Interviewer: What surface does this antibody Fv cover on its target, a bacterial Ylxp-like protein?

The target sequence: MKILLMKVKLRASWVHSLKEKRMIVKSIVQRLRNKFNISVCEVECQDMHQTIVIGITGICGSSSQMDSTIENIITFIECNTDAEIIDIQAEEDVL

The starting heavy and light chains: VH: EVQLLESGGGLVRPGGSLRLSCAASEFINPYLPQVWVRQAPGKGLEWVSAIRGIRGKTYYADSVKSRFTISRDNSKNTLYLQMNSLRAEDTAVYYCARYEATDYGSRLLWGRGTLVTVSS VL: QSVLTQPPSVSAAPGQKVAVSCSGSSSNIGIRGVSWYQQLPGTAPKLLIYDNSHRPSGIPDRFSGSKSGTSATLGITGLQTGDEADYYCGTRDRSGSRLVFGGGTRLTVL

Backbone model:
Amino acid sequence: MKILLMKVKLRASWVHSLKEKRMIVKSIVQRLRNKFNISVCEVECQDMHQTIVIGITGICGSSSQMDSTIENIITFIECNTDAEIIDIQAEEDVL
Amino acid sequence: EVQLLESGGGLVRPGGSLRLSCAASEFINPYLPQVWVRQAPGKGLEWVSAIRGIRGKTYYADSVKSRFTISRDNSKNTLYLQMNSLRAEDTAVYYCARYEATDYGSRLLWGRGTLVTVSS
Amino acid sequence: QSVLTQPPSVSAAPGQKVAVSCSGSSSNIGIRGVSWYQQLPGTAPKLLIYDNSHRPSGIPDRFSGSKSGTSATLGITGLQTGDEADYYCGTRDRSGSRLVFGGGTRLTVL
Repeated sequence: MKILLMKVKLRASWVHSLKEKRMIVKSIVQRLRNKFNISVCEVECQDMHQTIVIGITGICGSSSQMDSTIENIITFIECNTDAEIIDIQAEEDVL
Repeated sequence: EVQLLESGGGLVRPGGSLRLSCAASEFINPYLPQVWVRQAPGKGLEWVSAIRGIRGKTYYADSVKSRFTISRDNSKNTLYLQMNSLRAEDTAVYYCARYEATDYGSRLLWGRGTLVTVSS
Repeated sequence: QSVLTQPPSVSAAPGQKVAVSCSGSSSNIGIRGVSWYQQLPGTAPKLLIYDNSHRPSGIPDRFSGSKSGTSATLGITGLQTGDEADYYCGTRDRSGSRLVFGGGTRLTVL
């Protein structure tokens, strides 16, 4: 059993309020949950208007499935938010 | 500090091929884009190609699509550009570049460039 | 044609200031961080500004950047003869993997 651990850092430079940021975060988090069998939430920088850091975890049956899931998540984020991906960290753990 | 060094440029006839390499001094985050940018003599900067992700998703400018192939070898921290069916308008300095995350955003780190001349 | 629009040239005397404009769209400058590059003759581009207004270490504070809507501006104050160069704006498209550049602005220091 493989455990996926991802952290995705996004930048939304047009955003000037925490209310607007939270709407963007809620939207992308909910869309990710609907598309993938994962746990996802904002994990850092909750008080910053223009920086979004989301954490993602899930279970995969193989390293190949994990790589596909990571790439599909990245592509999905690119297509489903105007926020810019500025960093991606991904790790595999084995239980 | 990561350093990027391009090689493989030179003089080639129209219709010929060259393979460019770009060695990185340190590990490159494979999830962020690695790119080729070119600059023809006396002209501006033109994006050529990008690769990102573990599976190597690729992107090409229309001007080079089907003729150029971007690839990489992560074990050697090396990015490649295979250029086939070269034309005179492909004459340029070719830069490799990669994105690096910072606390404030993402920035592009550049190599020194390698000259490709396509001429009879 | 470049995706981003810059004036082809600007000029000013030593000690004066200039601004270099960069015009794009809601699908690039409007949602992506803008970078500015200085290119001295015969050299690779050098990063001056990224994420609209941030200077990397080693860039003097007389270089500044800003963004409003779909336009970005590089400001240079206290002009020196060594600032004579080509200046490019650049950003990413919506996908994040396709780069777009302005056509470049030649700064002449008279």

Designer: It covers a helix, a neighboring strand and nearby loops, where acidic residues such as Glu71 and Glu84 lie among isoleucines. Numbering is sequential along each chain. All structures and binding outcomes here are computed, not measured.

Interviewer: Take heavy-chain I54N and R55L in CDR-H2. Ile54 touches target Asp67 and bonds through its backbone to Glu71, which Arg55 also touches. Does this mutant bind more tightly?

Designer: Yes, it is predicted to, and both mutations are kept. Asn54 hydrogen-bonds to Asp67, while Leu55 rests against Asp67 and Glu71. Arg55 had no salt bridge to lose, which may explain why leucine serves.

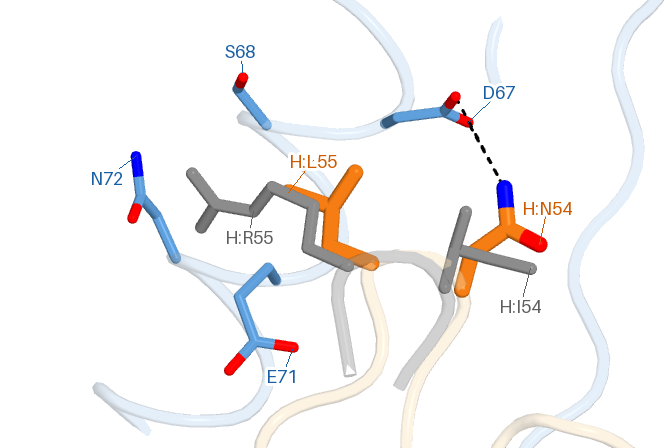
Heavy-chain I54N and R55L near target Asp67 and Glu71, with old side chains gray, new ones orange and target residues blue. The close-ups each come from a single predicted structure, whose polar contacts are dashed; only those that persist from model to model count as bonds in the text.

Interviewer: Tell me if heavy-chain Y31F and G105N compromise binding. Tyr31 lies against target Ile70, Ile88 and Ala90; Gly105 grazes Ile86.

Designer: Yes, predicted binding is badly compromised. The antibody docks differently, with Phe31 against target Cys79 through Asp82 and Asn105 making no lasting contact. Either mutation could be responsible.

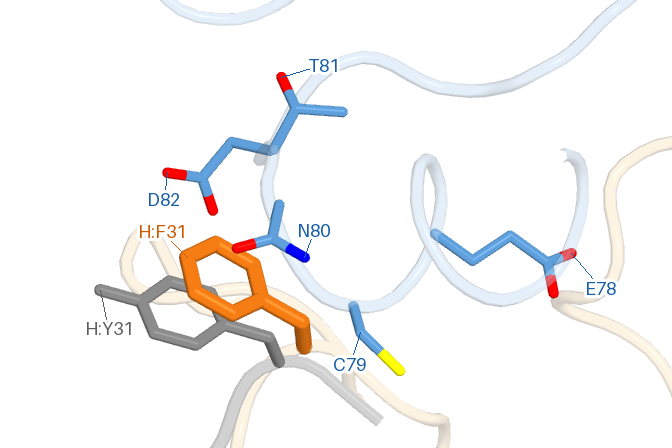
Heavy-chain Y31F near target Cys79 through Asp82, with the earlier binder overlaid.

Interviewer: Suppose heavy-chain A101M and light-chain R92K are present. Ala101 touches target Asp87; Arg92 pairs with Glu84 and hydrogen-bonds to the Ile85 backbone. Is this a poorer binder?

Designer: Yes, a poorer one in the model. Met101 still touches Asp87 and Lys92 keeps the salt bridge, but the Ile85 bond goes, as does light-chain Gly33's bond to Glu84. Arginine's branched tip may do two jobs where lysine manages one.

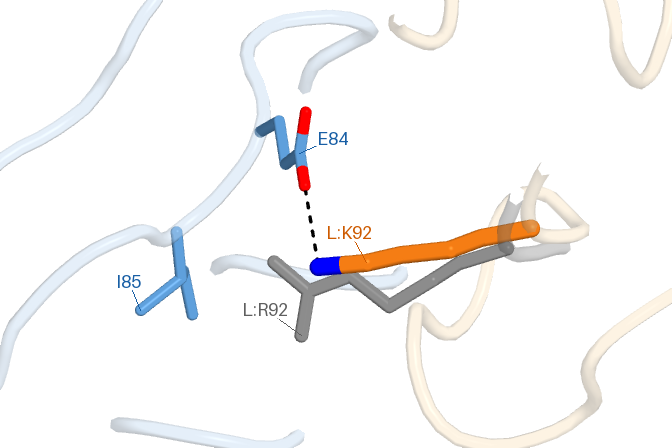
Light-chain R92K beside target Glu84 and Ile85.

Interviewer: Assess whether heavy-chain Y104H with light-chain R92G damages binding. Tyr104 only brushes target Arg11, and Arg92 holds Glu84 and Ile85.

Designer: It does; predicted binding suffers. His104 stays marginal and Gly92 loses touch. Light-chain Arg32 takes over Arg92's partners, but its loop lets go of target Trp14 and Asp82, a likely cost.

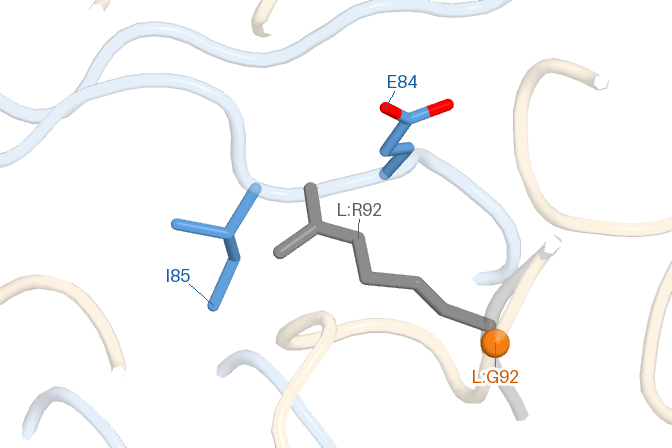
Light-chain R92G beside target Glu84 and Ile85.

Interviewer: Predict the consequence of heavy-chain N54P and light-chain G33A. Asn54 hydrogen-bonds to target Asp67, and Gly33's backbone to Glu84.

Designer: Probably stronger engagement, so both join the best design so far. Pro54 sits against Asp67, Ile70 and Glu71, and Ala33 keeps the backbone bond. Heavy-chain Tyr31 now reaches target Ile74, and heavy-chain Arg52 bonds to Thr75. Both new residues restrict the backbone and may steady their loops, though their shares are unknown.

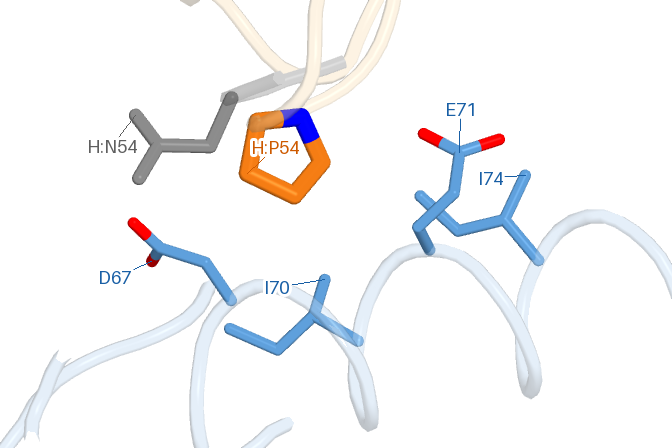
Heavy-chain N54P beside target Asp67, Ile70, Glu71 and Ile74.

Interviewer: Neither light-chain His54 nor Ser97 has a steady hold on the target. Do H54Y and S97N tighten binding?

Designer: No, predicted binding is essentially unchanged, so they are left out. Tyr54 stays clear, while Asn97 hydrogen-bonds to target Glu78. Such a bond may merely replace one with water.

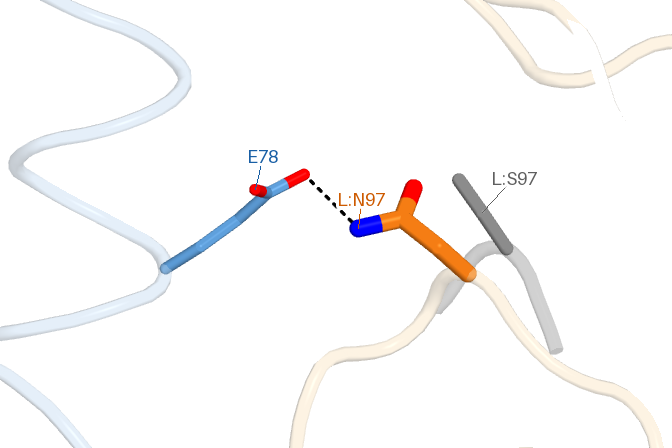
Light-chain S97N beside target Glu78.

Interviewer: Heavy-chain Gly105 grazes target Ile86, and Ser106 rests on it. Do G105R and S106A compromise binding?

Designer: No, modelled binding is intact, but with no gain they aren't kept. Ala106 still touches Ile86. Arg105 nears the like-charged target Arg11, perhaps offsetting heavy-chain Tyr104's new contacts with Lys9, Glu44 and Cys45.

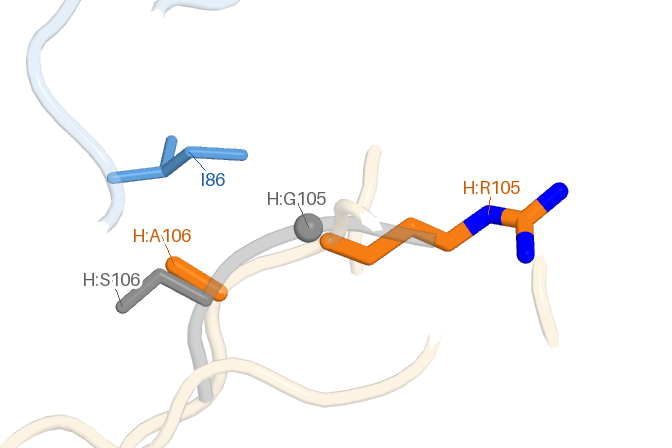
Heavy-chain G105R and S106A near target Ile86.

Interviewer: Would heavy-chain G53I and G105I make a poorer binder? Gly53 skims target Glu71 and Ile74, and Gly105 skims Ile86.

Designer: Yes, a far poorer one, by prediction. Neither isoleucine gains real contact, and heavy-chain Tyr31 and Arg52 lose target Ile74 and Thr75, respectively. Since position 105 tolerates arginine, I suspect the branched residue at 53 distorts CDR-H2.

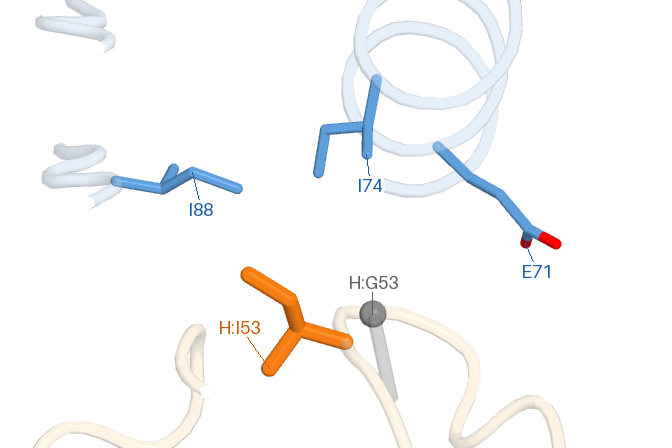
Heavy-chain G53I near target Glu71, Ile74 and Ile88.

Interviewer: Assess whether heavy-chain I28V with G105R does damage. Ile28 has no lasting target contact, and Gly105 is at the edge of Ile86.

Designer: It doesn't; computed binding is stable, and the best design so far stands. Val28 stays clear. Arg105 again approaches target Arg11 while heavy-chain Tyr104 gains the same contacts, suggesting the same trade-off.

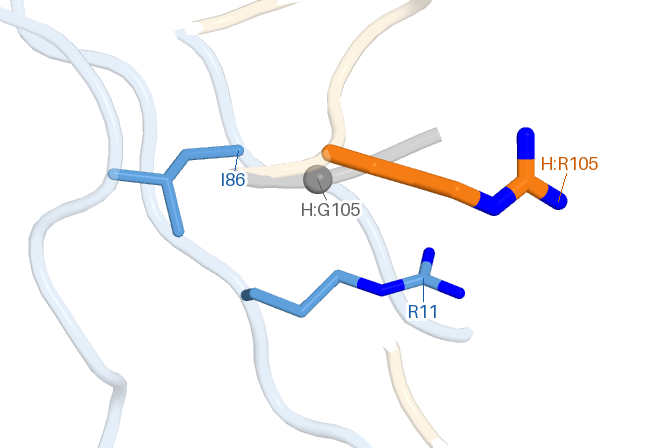
Heavy-chain G105R near target Arg11 and Ile86.

Interviewer: What follows from heavy-chain L32K and light-chain D51G? Leu32 lies against target Asp87 and Ile88; Asp51 forms a salt bridge with Arg11.

Designer: Probably much weaker engagement. No reliable complex emerges, so new contacts can't be read. Removing a salt bridge and putting charge beside an isoleucine could both hurt.

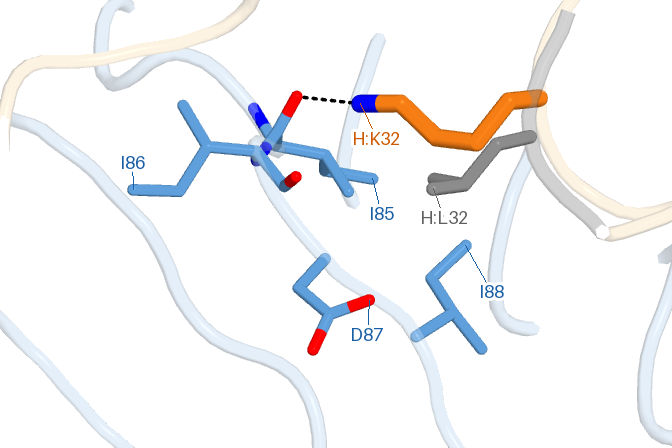
Heavy-chain L32K with target Ile85 through Ile88.

Interviewer: Heavy-chain Ser106 touches target Ile86, and light-chain Ile31 touches Trp14 and Asp82. Do S106R and I31W give tighter binding?

Designer: No; predicted binding is far weaker. Arg106 reaches Glu84 and the Ile85 backbone, but light-chain Arg92 loses its Ile85 bond. Trp31 keeps only Asp82, and light-chain Ala33 and Lys67 lose their hydrogen bonds. The larger side chains may crowd out established contacts.

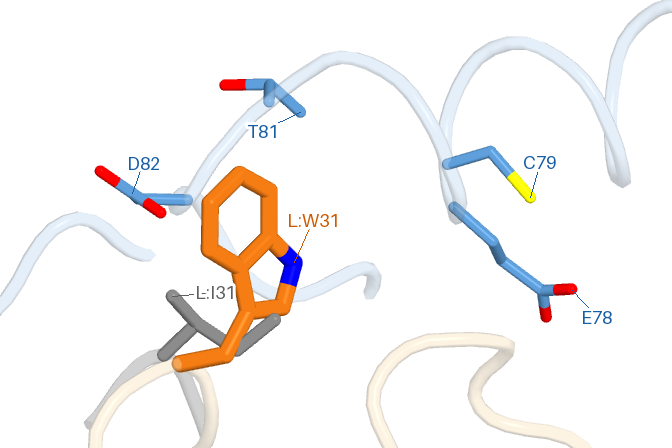
Light-chain I31W near target Thr81 and Asp82, with the earlier binder overlaid.

Interviewer: Tell me if heavy-chain P54S and L55R compromise binding. Both current residues touch target Asp67 and Glu71, and Pro54 also meets Ile70.

Designer: Yes, severely, in the model. Ser54 hardly reaches the helix, and Arg55 shifts to target Ser68 without forming a salt bridge. Heavy-chain Tyr31 loses Ile74 and Arg52 loses Thr75. Close fit seems more useful here than extra positive charge.

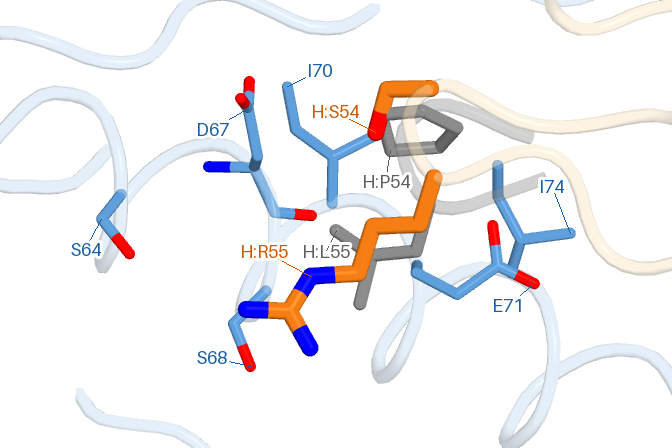
Heavy-chain P54S and L55R near target Asp67, Ser68, Ile70 and Glu71.

Interviewer: Suppose we have heavy-chain L32Y and light-chain R94L. Leu32 touches target Asp87 and Ile88; Arg94 pairs with Asp82 and bonds to the Thr81 backbone. A poorer binder?

Designer: Yes, it is expected to be much poorer. The antibody repositions, putting Tyr32 on Cys79 and Leu94 on Ile86 through Ile88. Losing the Asp82 anchor may contribute, as may tyrosine's bulk.

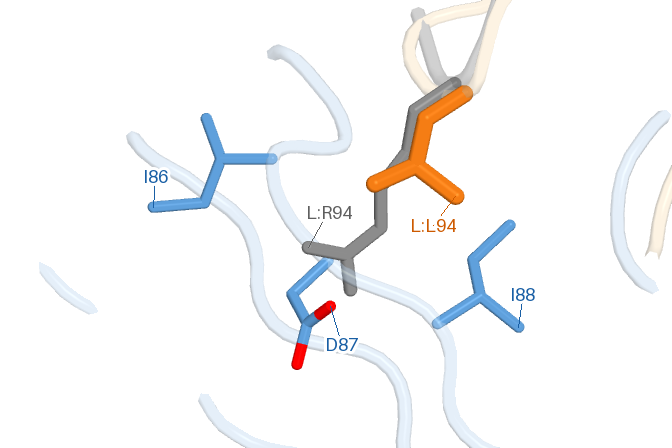
Light-chain R94L near target Ile86 through Ile88, with the earlier binder overlaid.

Interviewer: Does heavy-chain P54I with light-chain R94Y damage binding? Pro54 meets target Asp67, Ile70 and Glu71, while Arg94 holds Thr81 and Asp82.

Designer: It does; predicted binding suffers greatly. Ile54 bonds through its backbone to Glu71 but misses Ile70, and Tyr94 finds no stable partner. The lost salt bridge is a plausible cause, though not an isolated one.

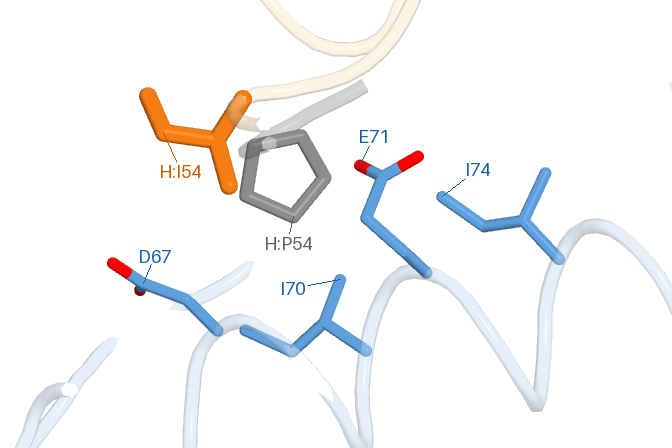
Heavy-chain P54I beside target Asp67, Ile70, Glu71 and Ile74.

Interviewer: Predict the effect of heavy-chain Y59H and light-chain D51Y. Tyr59 brushes target Glu78, and Asp51 pairs with Arg11.

Designer: Probably weaker engagement. His59 loses touch. Tyr51 lies against Arg11 and hydrogen-bonds to target Gln50, which apparently doesn't make up for the missing negative charge.

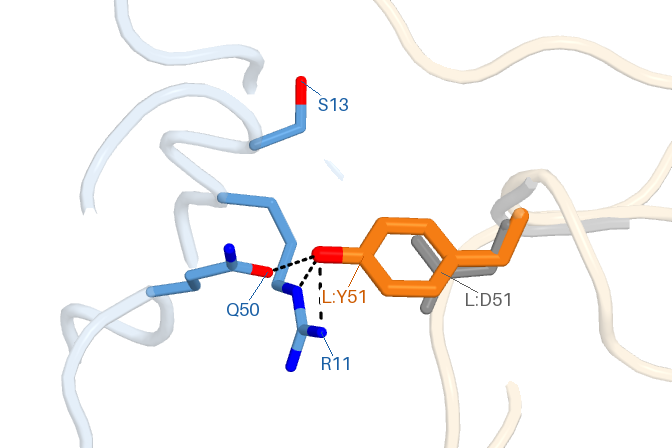
Light-chain D51Y near target Arg11, Ser13 and Gln50.

Interviewer: Is binding tighter with heavy-chain L55Y and light-chain D51T? Leu55 rests on target Asp67 and Glu71, and Asp51 holds Arg11.

Designer: No; it is predicted to be much weaker. The antibody adopts another orientation, with Tyr55 at Asp82 and Thr51 at Asp67 and Ser68. The Arg11 pairing may help orient it, but Tyr55 could also be at fault.

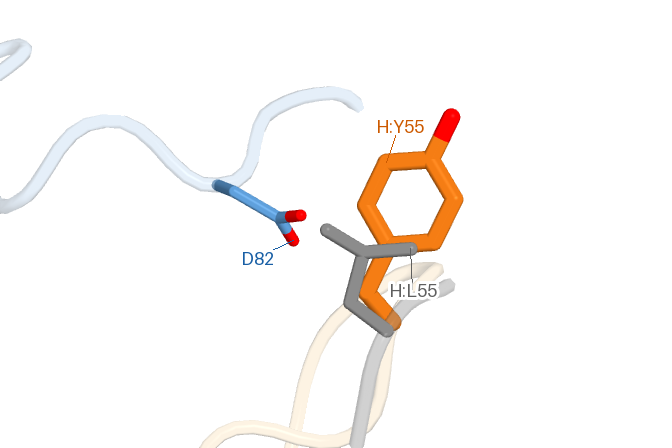
Heavy-chain L55Y beside target Asp82, with the earlier binder overlaid.

Interviewer: Do heavy-chain R52S and S106K compromise binding? Arg52 forms salt bridges with target Glu71 and Glu78, touches Ile74 and bonds to Thr75. Ser106 touches Ile86.

Designer: Yes, predicted binding falls sharply, and the model cannot place the antibody with confidence. Serine has neither the reach nor the charge to span those glutamates, and Lys106 may add crowding.

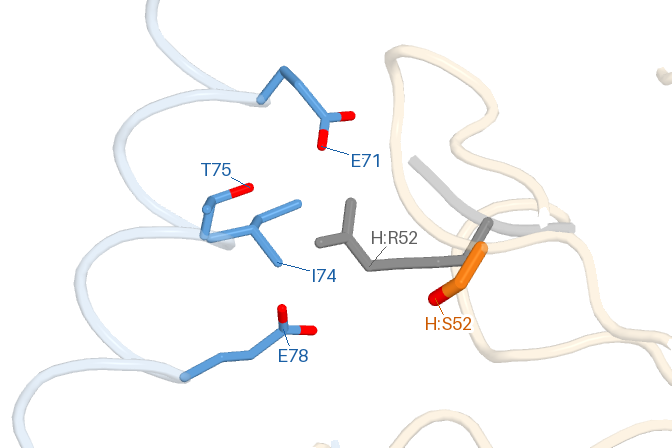
Heavy-chain R52S near target Glu71, Ile74, Thr75 and Glu78, overlaid on the earlier complex.

Interviewer: Would heavy-chain R52N and light-chain R94T make a poorer binder? Arg52 grips target Glu71 and Glu78, and Arg94 grips Asp82.

Designer: Yes, far poorer in the prediction. The binding arrangement changes, leaving Asn52 without a steady partner and Thr94 on Asp87 and Ile88. Neutral side chains presumably cannot replace these charged anchors.

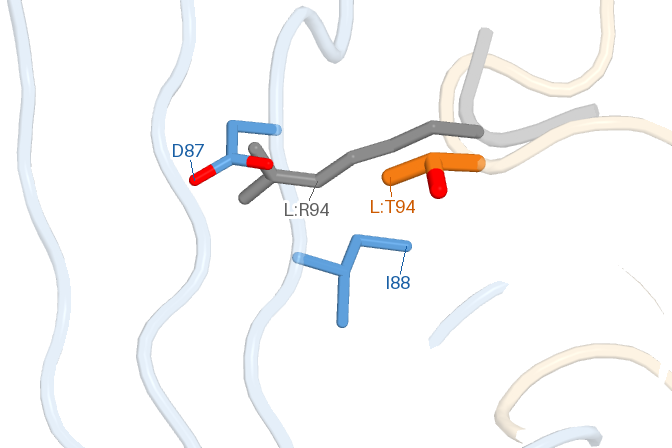
Light-chain R94T near target Asp87 and Ile88, with the earlier binder overlaid.

Interviewer: Which design comes out best overall?

Designer: The one carrying heavy-chain I54P and R55L with light-chain G33A. It is predicted to bind far better than the start, with a confidently modelled interface.

Its sequences: VH: EVQLLESGGGLVRPGGSLRLSCAASEFINPYLPQVWVRQAPGKGLEWVSAIRGPLGKTYYADSVKSRFTISRDNSKNTLYLQMNSLRAEDTAVYYCARYEATDYGSRLLWGRGTLVTVSS VL: QSVLTQPPSVSAAPGQKVAVSCSGSSSNIGIRAVSWYQQLPGTAPKLLIYDNSHRPSGIPDRFSGSKSGTSATLGITGLQTGDEADYYCGTRDRSGSRLVFGGGTRLTVL

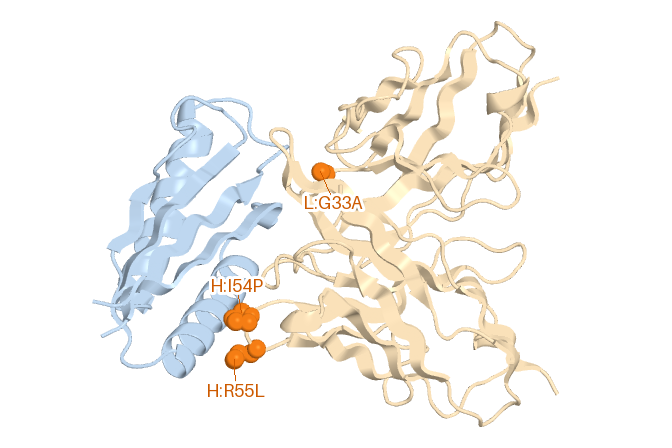
The final complex, with the target pale blue, the binder pale orange and side chains that differ from the start as orange spheres.

Interviewer: What does this target want from a binder?

Designer: The predictions favor precisely placed charges: heavy-chain Arg52 for target Glu71 and Glu78, light-chain Arg92 for Glu84 and the Ile85 backbone, light-chain Arg94 for Asp82, and light-chain Asp51 for Arg11.

They also favor a close fit around those anchors. That means heavy-chain Pro54 and Leu55 on the helix, Tyr31 and Leu32 against the isoleucine patch, and light-chain Ile31 by Trp14. Heavy-chain 53 and 106 and light-chain 33 seem best kept small.

Because the mutations come in pairs, these individual roles are inferences. Still, the predictions argue against neutralizing the anchors, adding bulk beside them, or assuming that a new hydrogen bond or salt bridge means a better design.